What a GxxExxY protein asks of a small binder

The target is a GxxExxY protein from an unclassified Pedobacter; the binder is a minibinder of 76 residues.

Target sequence: MVLINIEMKIHRHLGKNLNAGLYKHAFEAELSDKAISFVANKQYDVNYNGVILNYKFHVDFLVEDDVLVIVKSSRQTLDAIETSVYQKLVTPKPKTVLIINFYEDLLQFKKIIIND

Starting binder sequence: MSEREKRERLRELFGRVFKFVVREREVNGRRVTEILQKPSDLALLREWNRLIDDDPSLDELFVELAREFEERIDRQ

The two are predicted to dock like this:
């Protein structure tokens, strides 16, 4: 919930429905200020029937090797965003996925916890 | 308004502003817990934001209350 609170702070300060890149840069700044480790633009291989395709999956952030974070600012529903992410993820790591949308007056989020 | 009074109001507002929905599913043979947020009353959201703007140190209260919510889910 710390990451969601950081995103809520960003949303409160910048307002809704701006370019997603702005929110991503603000998120990087907040993570750095709090000394929280992350990888921006995390790439994943796609394995199709034992073959690693010549195609890479990109996710906006991997935070502390545990939480994937996807940042949007669009009218797209969180369910539509989730569907596109799940269809493309082939491994169970990380165990948490966080989808954030800055489009609305109330920050919209979905937290997905993979229970083994 | 005192810090204690602000904290008490924020605790009262939390469940009314942040309406969490919990869903359990199976995805690719794995159990998944989803936590998402329903639409909220914008007037209550604005009151939350005003109280935090008034005393930014209270920003941590969201994390505390949200963790308490998650802990209750885990006990079920």
């Amino acid at each position: 919930m710390v990451l969601i609170n950081i995103e809520m702070k960003i949303h409160r300060h910048l307002g809704k429905n701006l370019n997603a890149g702005l929110y991503k840069h603000a998120f990087e700044a907040e993570l750095s200020d709090k000394a929280i480790s992350f990888v921006a633009n995390k790439q994943y291989d796609v394995n199709y029937n034992g073959v690693i395709l010549n195609y890479k999956f990109h996710v906006d952030f991997l935070v502390e090797d545990d939480v994937l974070v996807i940042v949007k600012s669009s009218r797209q529903t969180l369910d539509a965003i989730e569907t596109s992410v799940y269809q493309k993820l082939v491994t169970p790591k990380p165990k948490t996925v966080l989808i954030i949308n800055f489009y609305e007056d109330l920050l919209q989020f979905k937290k997905i916890i993979i229970n083994d | 308004m005192s810090e204690r009074e602000k904290r008490e109001r924020l605790r009262e507002l939390f469940g009314r502003v942040f309406k969490f929905v919990v869903r359990e599913r199976e995805v690719n043979g794995r159990r998944v817990t989803e936590i998402l947020q329903k639409p909220s009353d914008l007037a209550l959201l604005r009151e939350w934001n005003r109280l935090i703007d008034d005393d930014p140190s209270l920003d941590e209260l969201f994390v505390e209350l949200a963790r308490e919510f998650e802990e209750r889910i885990d006990r079920q």

Every structure and every outcome here is computed, not measured, so real experiments could disagree with what these models say about binding.

Trial 1 starts from the design above, which is the first running best. If the V32L/S40G/F62L variant were made, would it lose grip on the target? Prediction: Yes, its grip would loosen, and the starting design stays the running best. V32 sits in the binder's second strand, lightly touching the target's I112 to N115; L32 presses more firmly against I112 and I114. S40, in a loop, grazes the target's L106, and G40 does the same. F62, in the third helix, covers the target's I4, N5 and M8, while L62 no longer reaches I4. A likely factor is that leucine is smaller than phenylalanine and lacks its ring, but the three mutations come together and none can be singled out.

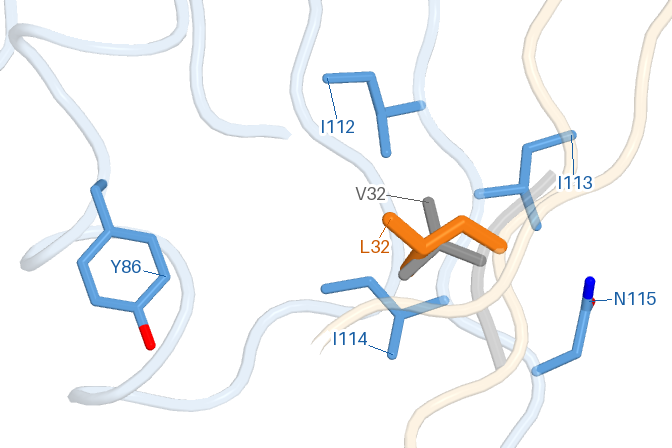
V32L in close-up, with the old side chain gray, the new one orange and the target's residues, including I112, I113 and I114, blue. The close-ups each come from a single predicted structure, whose polar contacts are dashed; the text follows the consensus of the predictions, so the two can differ.

Trial 2 returns to the starting design. Would the binder bind better or worse after I35V/L42E? Prediction: Worse, apparently, so the running best is unchanged. I35 is in the second strand, where its backbone pairs with the backbone of the target's K111, and V35 keeps that pairing. L42, in the second helix, rests against the target's D105. E42 puts a negative charge beside that negative residue, and repulsion there probably contributes. Since the mutations are tested as a pair, the share owed to V35 stays unknown.

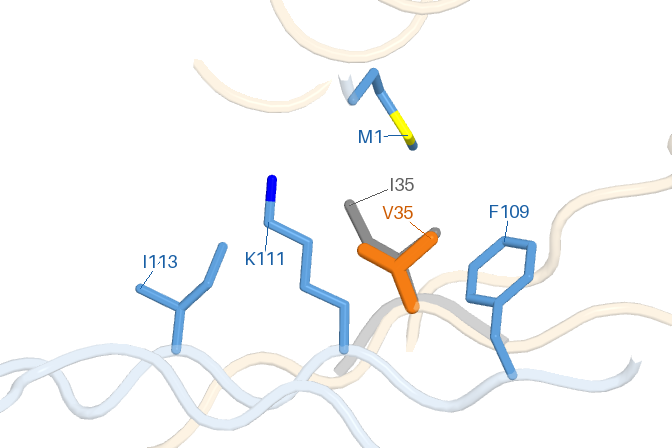
I35V in close-up, beside the target's M1, F109, K111 and I113.

Trial 3 again modifies the starting design. How is the thermodynamic favourability of binding affected by V32F/D59Q? Prediction: It is essentially unaffected, and the running best stays put. At position 32 in the second strand, the large ring of F32 reaches the target's S84, Q87 and I112. At position 59 in the third helix, D59 forms a salt bridge with the target's R12 and hydrogen bonds with N5. Q59 is uncharged, so the salt bridge goes, though it still hydrogen-bonds to both residues. The added surface of F32 may offset the lost charge pairing, but the pair alone cannot show that.

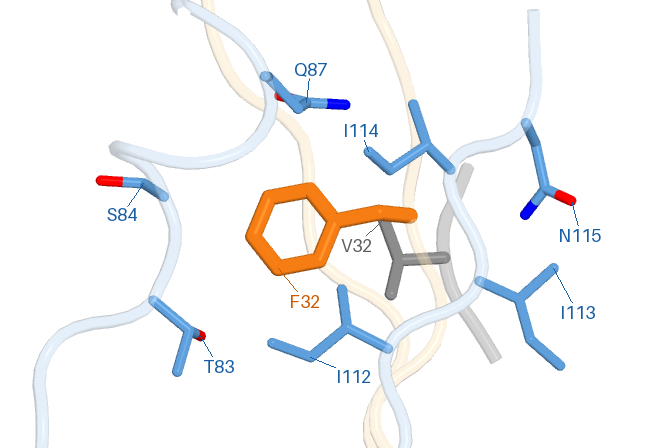
V32F in close-up, beside target residues that include S84, Q87 and I112.

Trial 4 keeps the same starting point. Is R31M/E34P/L36K a gain-of-affinity substitution? Prediction: No, it reduces affinity, and by a wide margin; the starting design remains the running best. All three positions lie in the second strand. M31 keeps the backbone pairing that R31 has with the target's N115. E34 lies against the target's K110, whereas P34 makes only faint contacts around it. L36 also covers K110, and K36 brings a second positive charge to the same place. Proline fits poorly in strands and lysine would repel lysine, so either could plausibly hurt, but the trial doesn't separate them.

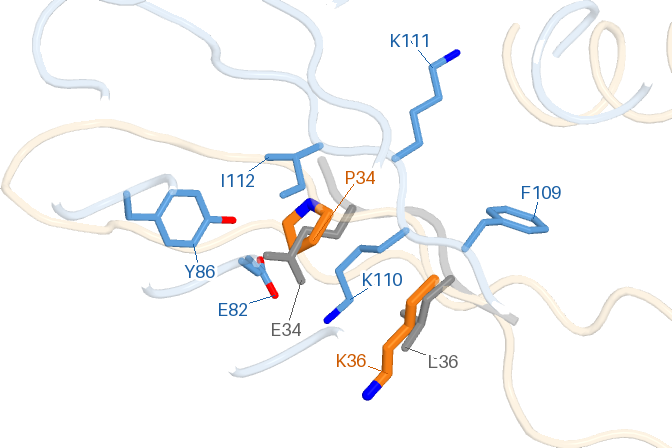
E34P and L36K in close-up, beside target residues that include E82, K110 and I112.

Trial 5 makes a single change to the starting design. Would Q37N tighten or loosen the grip on the target? Prediction: Tighten it. The variant becomes the running best, so N37 is carried forward. Position 37 is near the end of the second strand, facing the target's L106 to F109. The side chain of Q37 hydrogen-bonds to the backbone of L107 and leans on L106 and F109. N37 is shorter but still polar, and its side chain hydrogen-bonds to the backbone of both L107 and F109. In the same model, the binder's E34 gains a salt bridge with the target's K110. The extra polar pairing is a reasonable explanation for the gain.

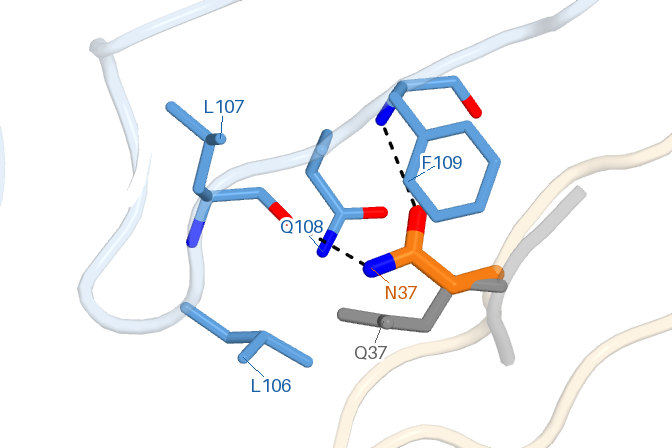
Q37N in close-up, beside the target's L106, L107, Q108 and F109.

Trial 6 builds on the N37 design. Can V32A/T33R be regarded as beneficial for engagement of the target? Prediction: Yes, it is beneficial, and A32 and R33 join N37 in the new running best. Both positions are in the second strand. V32 rests on the target's I112, while the smaller A32 settles against I114. T33 pairs through its backbone with I113 and also hydrogen-bonds to N115; R33 keeps the first interaction and gives up the second. Elsewhere, the binder's I35 now meets the target's M1. These contacts don't clearly explain the improvement, and the two mutations can't be ranked.

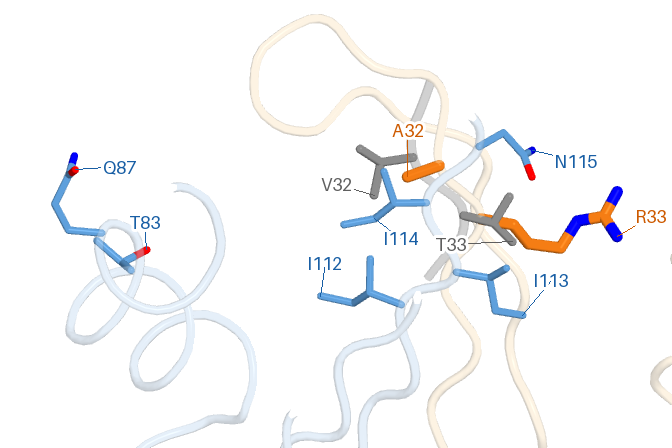
V32A and T33R in close-up, beside target residues that include I112, I113, I114 and N115.

Trial 7 makes one change to that design. If the L36Q variant were made, would it lose grip on the target? Prediction: No, its grip stays about the same, and L36 is retained. In the second strand, L36 lies along the target's K110. Q36 still covers K110 and also touches L78. Glutamine is polar but uncharged and similar in length to leucine, which may be why the swap costs so little.

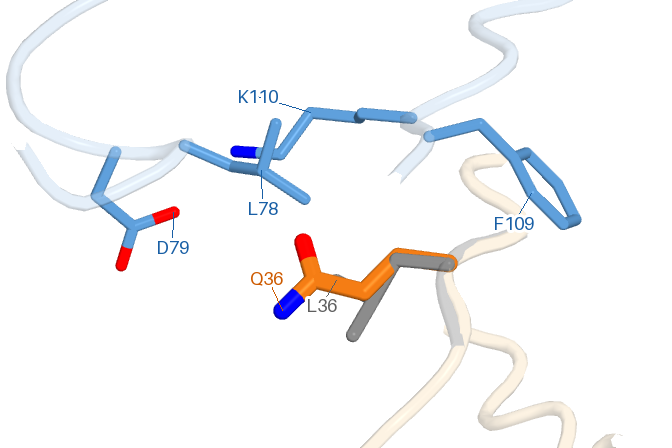
L36Q in close-up, beside the target's L78, D79, F109 and K110.

Trial 8 revisits position 37 in the running best. Would the binder bind better or worse after N37S? Prediction: Worse, so N37 stays. The side chain of N37 hydrogen-bonds to the backbone of the target's L107 and F109. S37 keeps a hydrogen bond to the backbone of F109 and gains backbone pairing there, but loses the link to L107. The binder's F18 also comes away from L106. Serine is the shorter residue, so reduced reach is a plausible cause.

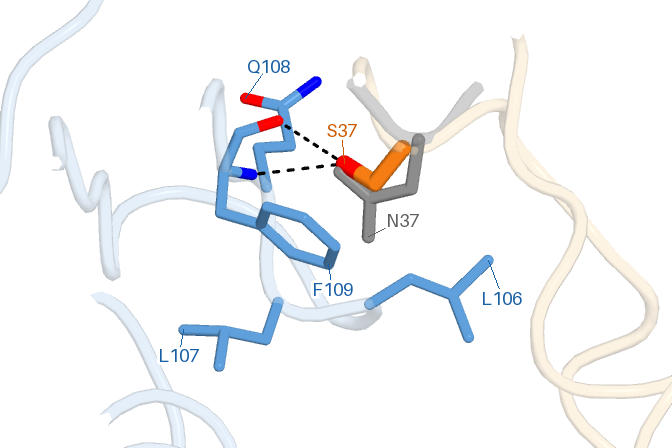
N37S in close-up, beside the target's L106, L107, Q108 and F109.

Trial 9 changes three positions in the running best. How is the thermodynamic favourability of binding affected by R25K/R30L/S40P? Prediction: It goes down, and none of the three mutations is kept. K25, in the first strand, preserves R25's salt bridge with the target's E82 and, like R25, sits near the positive K110. In the second strand, R30 lies on the target's I114, and L30 covers I114 and D116. In the loop, P40 makes firmer contact with L106 than S40 does. The visible contacts are largely kept or extended, so they don't explain the loss, and no single mutation can be blamed.

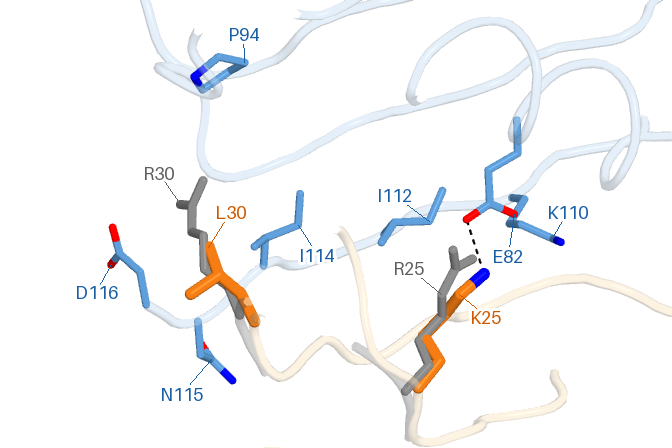
R30L and R25K in close-up, beside target residues that include E82, K110, I114 and D116.

Trial 10 changes one residue of the third helix in the running best. Is D59E a gain-of-affinity substitution? Prediction: No, affinity is about unchanged, and D59 stays. Both acids form a salt bridge with the target's R12, and both hydrogen-bond to N5 through their backbone. E59 gives up the additional side-chain hydrogen bond to N5 and rests against K9 instead. Keeping the negative charge beside R12 probably accounts for the similar result.

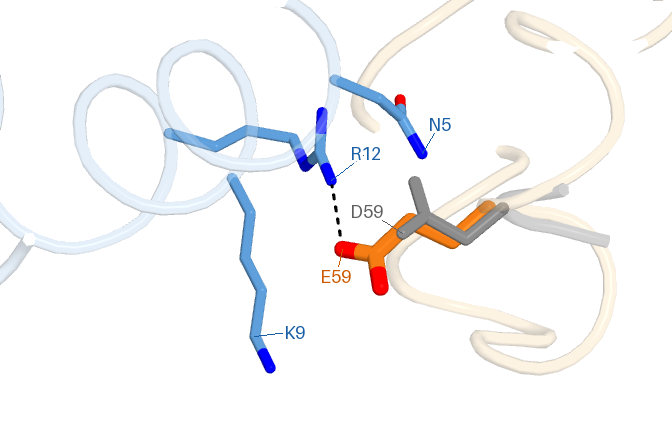
D59E in close-up, beside the target's N5, K9 and R12.

Trial 11 combines mutations on the same running best. Would N37S/D59E/V63L tighten or loosen the grip on the target? Prediction: Loosen it, so the running best stands. S37 again loses the hydrogen bond to the backbone of the target's L107 while keeping one to F109. E59 holds its salt bridge with R12 but loses the backbone hydrogen bond to N5. In the third helix, V63 touches V2 and N5, and L63 adds M1. In this same design, N37S alone is predicted to hurt and D59E alone to change little, so the serine probably contributes; L63 has not been tested by itself.

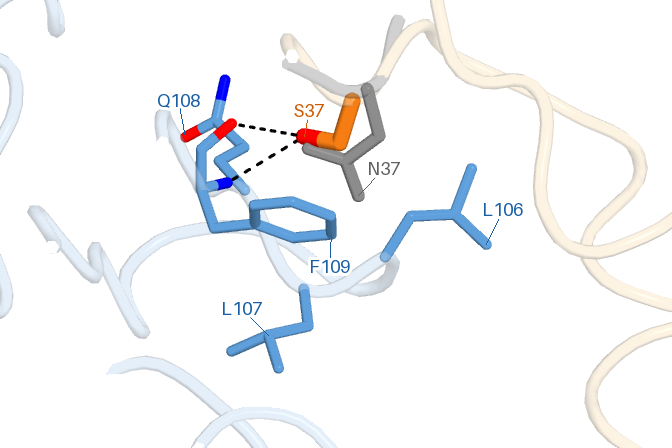
N37S in close-up, as made in trial 11, beside the target's L106, L107, Q108 and F109.

Trial 12 modifies the loop between the first two strands of the running best. Can N28I be regarded as beneficial for engagement of the target? Prediction: No, it is strongly detrimental, and N28 stays. N28 rests against the target's V90. For I28, the model cannot settle on a reliable placement, so its contacts can't be compared. Isoleucine is greasy and branched close to the backbone, which generally suits tight turns less well than asparagine; that may be the cause.

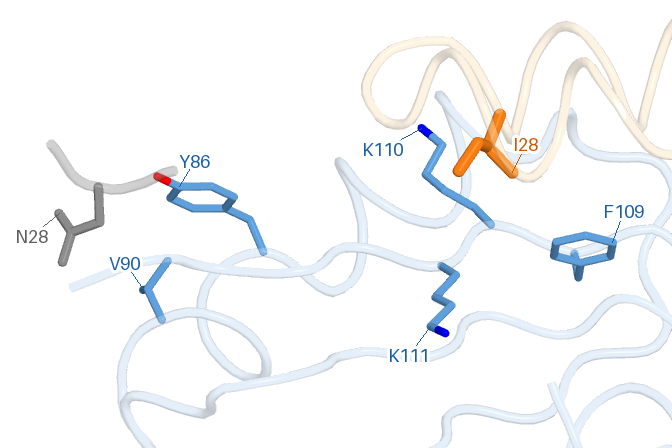
N28I in close-up, with the variant laid onto the earlier design's pose, beside target residues that include Y86, V90 and K110.

Trial 13 changes the first strand of the running best. If the R25Y variant were made, would it lose grip on the target? Prediction: No, its grip stays about the same, and R25 is kept. R25 forms a salt bridge with the target's E82 but also lies near the positive K110. Y25 has neither interaction and only brushes T83, Q87 and I112. Losing an attraction and a repulsion together may roughly cancel out. Some neighbours move too: the binder's A32 leaves I114, while V27 reaches Q87.

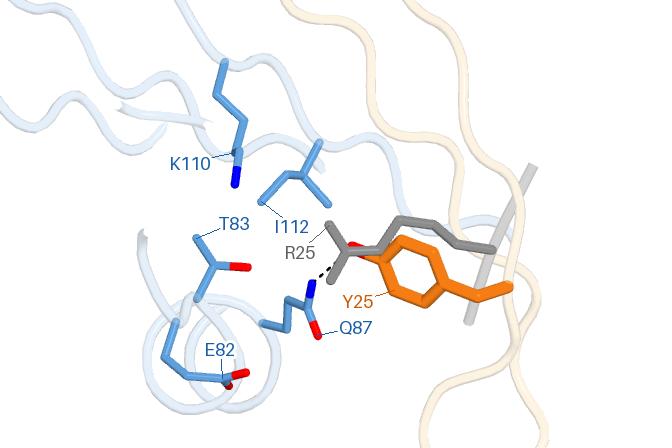
R25Y in close-up, beside the target's E82, T83, Q87, K110 and I112.

Trial 14 changes three positions of the running best, returning one to its original residue. Would the binder bind better or worse after R33T/N37S/V63L? Prediction: Better. T33, S37 and L63 are carried forward, along with the earlier A32. T33 regains its hydrogen bond to the target's N115 and keeps its backbone pairing with I113. S37 pairs with F109 as before, without the L107 link. The whole binder shifts, and L63 now lies against K9. The binder's F14 meets M8 and its V17 meets L106, while F20 leaves F109. Since N37S alone was predicted to hurt, its surroundings seem to matter; which partner helps is unresolved.

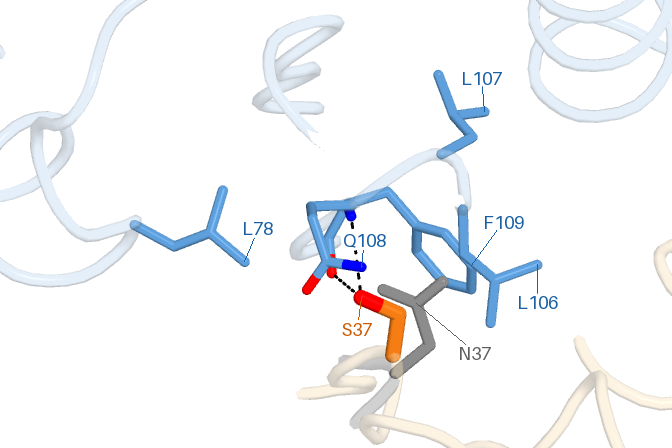
N37S in close-up, as made in trial 14, beside target residues that include L106, L107, Q108 and F109.

Trial 15 starts from this shifted design. How is the thermodynamic favourability of binding affected by R30F/D59L? Prediction: It is about the same, so R30 and D59 remain. R30 forms a salt bridge with the target's D116 and covers I114; F30 loses the charge pairing but covers P92 and I114. D59 bonds to R12 and H13, while L59 only rests against H13. The binder's D53 takes up a salt bridge with R12, which may compensate in part, although backbone hydrogen bonds to R12 from I52, D53 and D55 disappear.

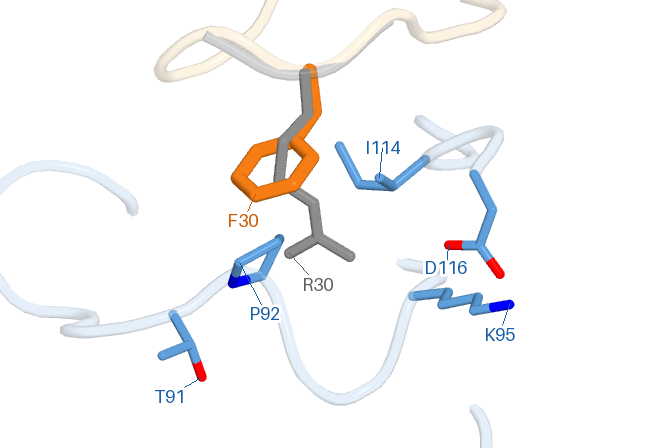
R30F in close-up, beside target residues that include P92, I114 and D116.

Trial 16 goes back to the running best. Is R30L/D55E a gain-of-affinity substitution? Prediction: No, it reduces affinity severely, and neither mutation is kept. L30 still covers the target's I114 but has no charge to pair with D116. D55, in the loop before the third helix, hydrogen-bonds to R12 through its backbone, and E55 makes no lasting contact. The binder's F14, V17 and F18 also lose their hold on M8 and L106. The missing contacts fit the result, but the two mutations can't be separated.

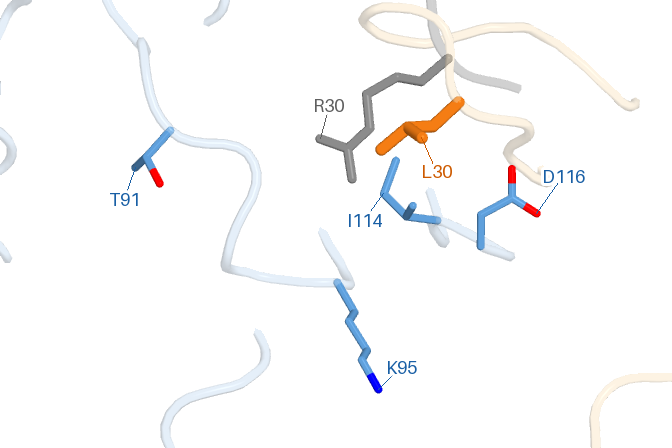
R30L in close-up, beside the target's T91, K95, I114 and D116.

Trial 17 changes three separate regions of the running best. Would R25H/N49Q/F69R tighten or loosen the grip on the target? Prediction: Loosen it, by a large amount, so the running best holds. H25 loses the salt bridge with the target's E82. Q49, in the second helix, newly touches R12. F69, in the third helix, lies against M8 and F109, and R69 abandons both. Putting a charged side chain in place of an aromatic one at that greasy site is a likely contributor, though the trial does not isolate it.

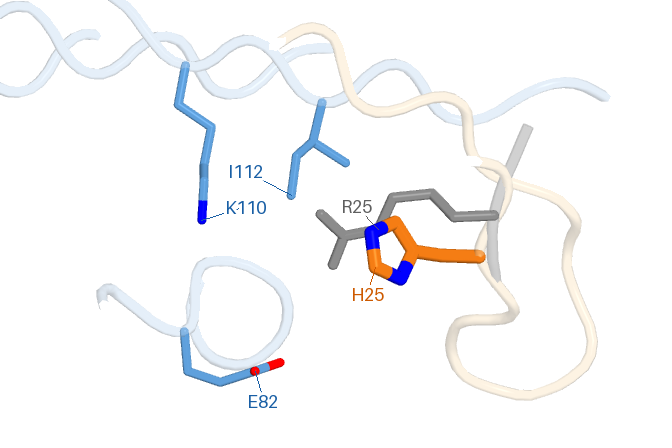
R25H in close-up, beside the target's E82, K110 and I112.

Trial 18 also starts from the running best. Can V27Y/R31L/R67T be regarded as beneficial for engagement of the target? Prediction: No, it is strongly detrimental, and the running best is unchanged. In the first strand, V27 touches the target's Y86 and I114. The larger Y27 loses I114 but hydrogen-bonds to E82 and spreads over Y86, L89 and I112. L31 keeps its backbone pairing with N115, and position 67 makes only slight contact either way. Meanwhile, F14 and V17 lose M8 and L106. The bulk of tyrosine may disturb the fit, but the mutations were made together.

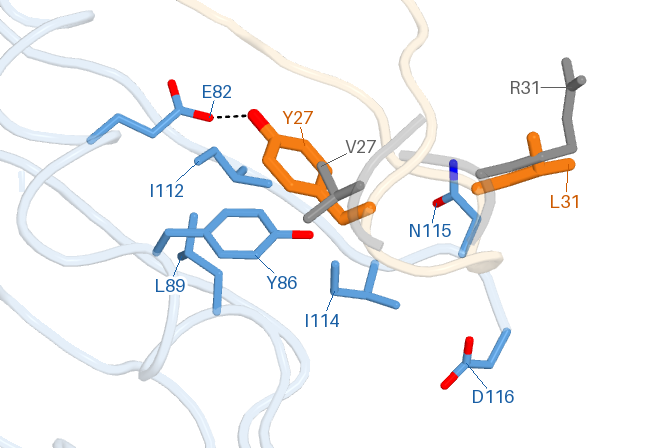
V27Y and R31L in close-up, beside target residues that include E82, Y86, I114 and N115.

The overall best is the design from trial 14. It differs from the start by V32A/Q37S/V63L and is predicted to bind far better.

Final binder sequence: MSEREKRERLRELFGRVFKFVVREREVNGRRATEILSKPSDLALLREWNRLIDDDPSLDELFLELAREFEERIDRQ

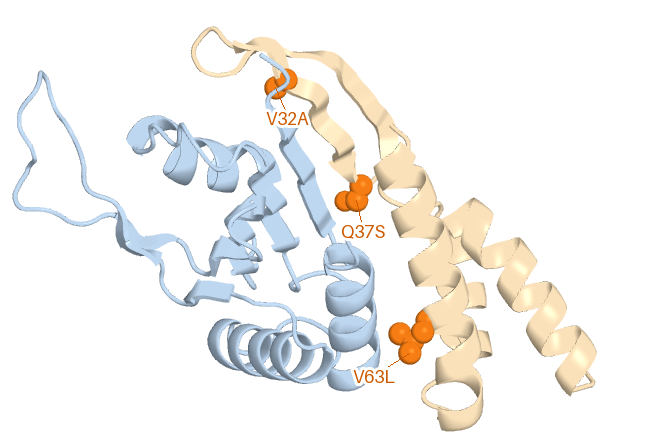
The whole final complex, with the target pale blue, the binder pale orange and the side chains that differ from the start shown as orange spheres.

What does this target want from a binder? The predictions favor a second strand that pairs with the target's edge from F109 to N115, through binder positions 31, 33, 35 and 37. That pairing survives in several weak variants, so it is not enough by itself. Position 37 suits a short polar residue: asparagine improves on glutamine, and serine appears in the best design, but only alongside T33 and L63. Position 32 can be small, as alanine is in the best design, though no trial isolates it.

Greasy side chains at 14, 17, 18, 62 and 69 cover the target's M8, L106 and nearby residues. Keeping F69 aromatic looks sensible, and so does avoiding charge there. An acid at 59 suits R12, but aspartate and glutamate score alike, and paired trials with glutamine or leucine also hold level, so it isn't essential. Arginine at 30 can pair with D116; leucine there appears only in weaker combinations, while phenylalanine is tolerated in one. Position 25 accepts tyrosine, so its salt bridge seems dispensable.

At 36, leucine and glutamine both work, while lysine beside K110 is a poor bet. The predictions also advise against isoleucine at 28, and, with less certainty because other mutations came along, proline at 34 and an acid at 42 beside D105.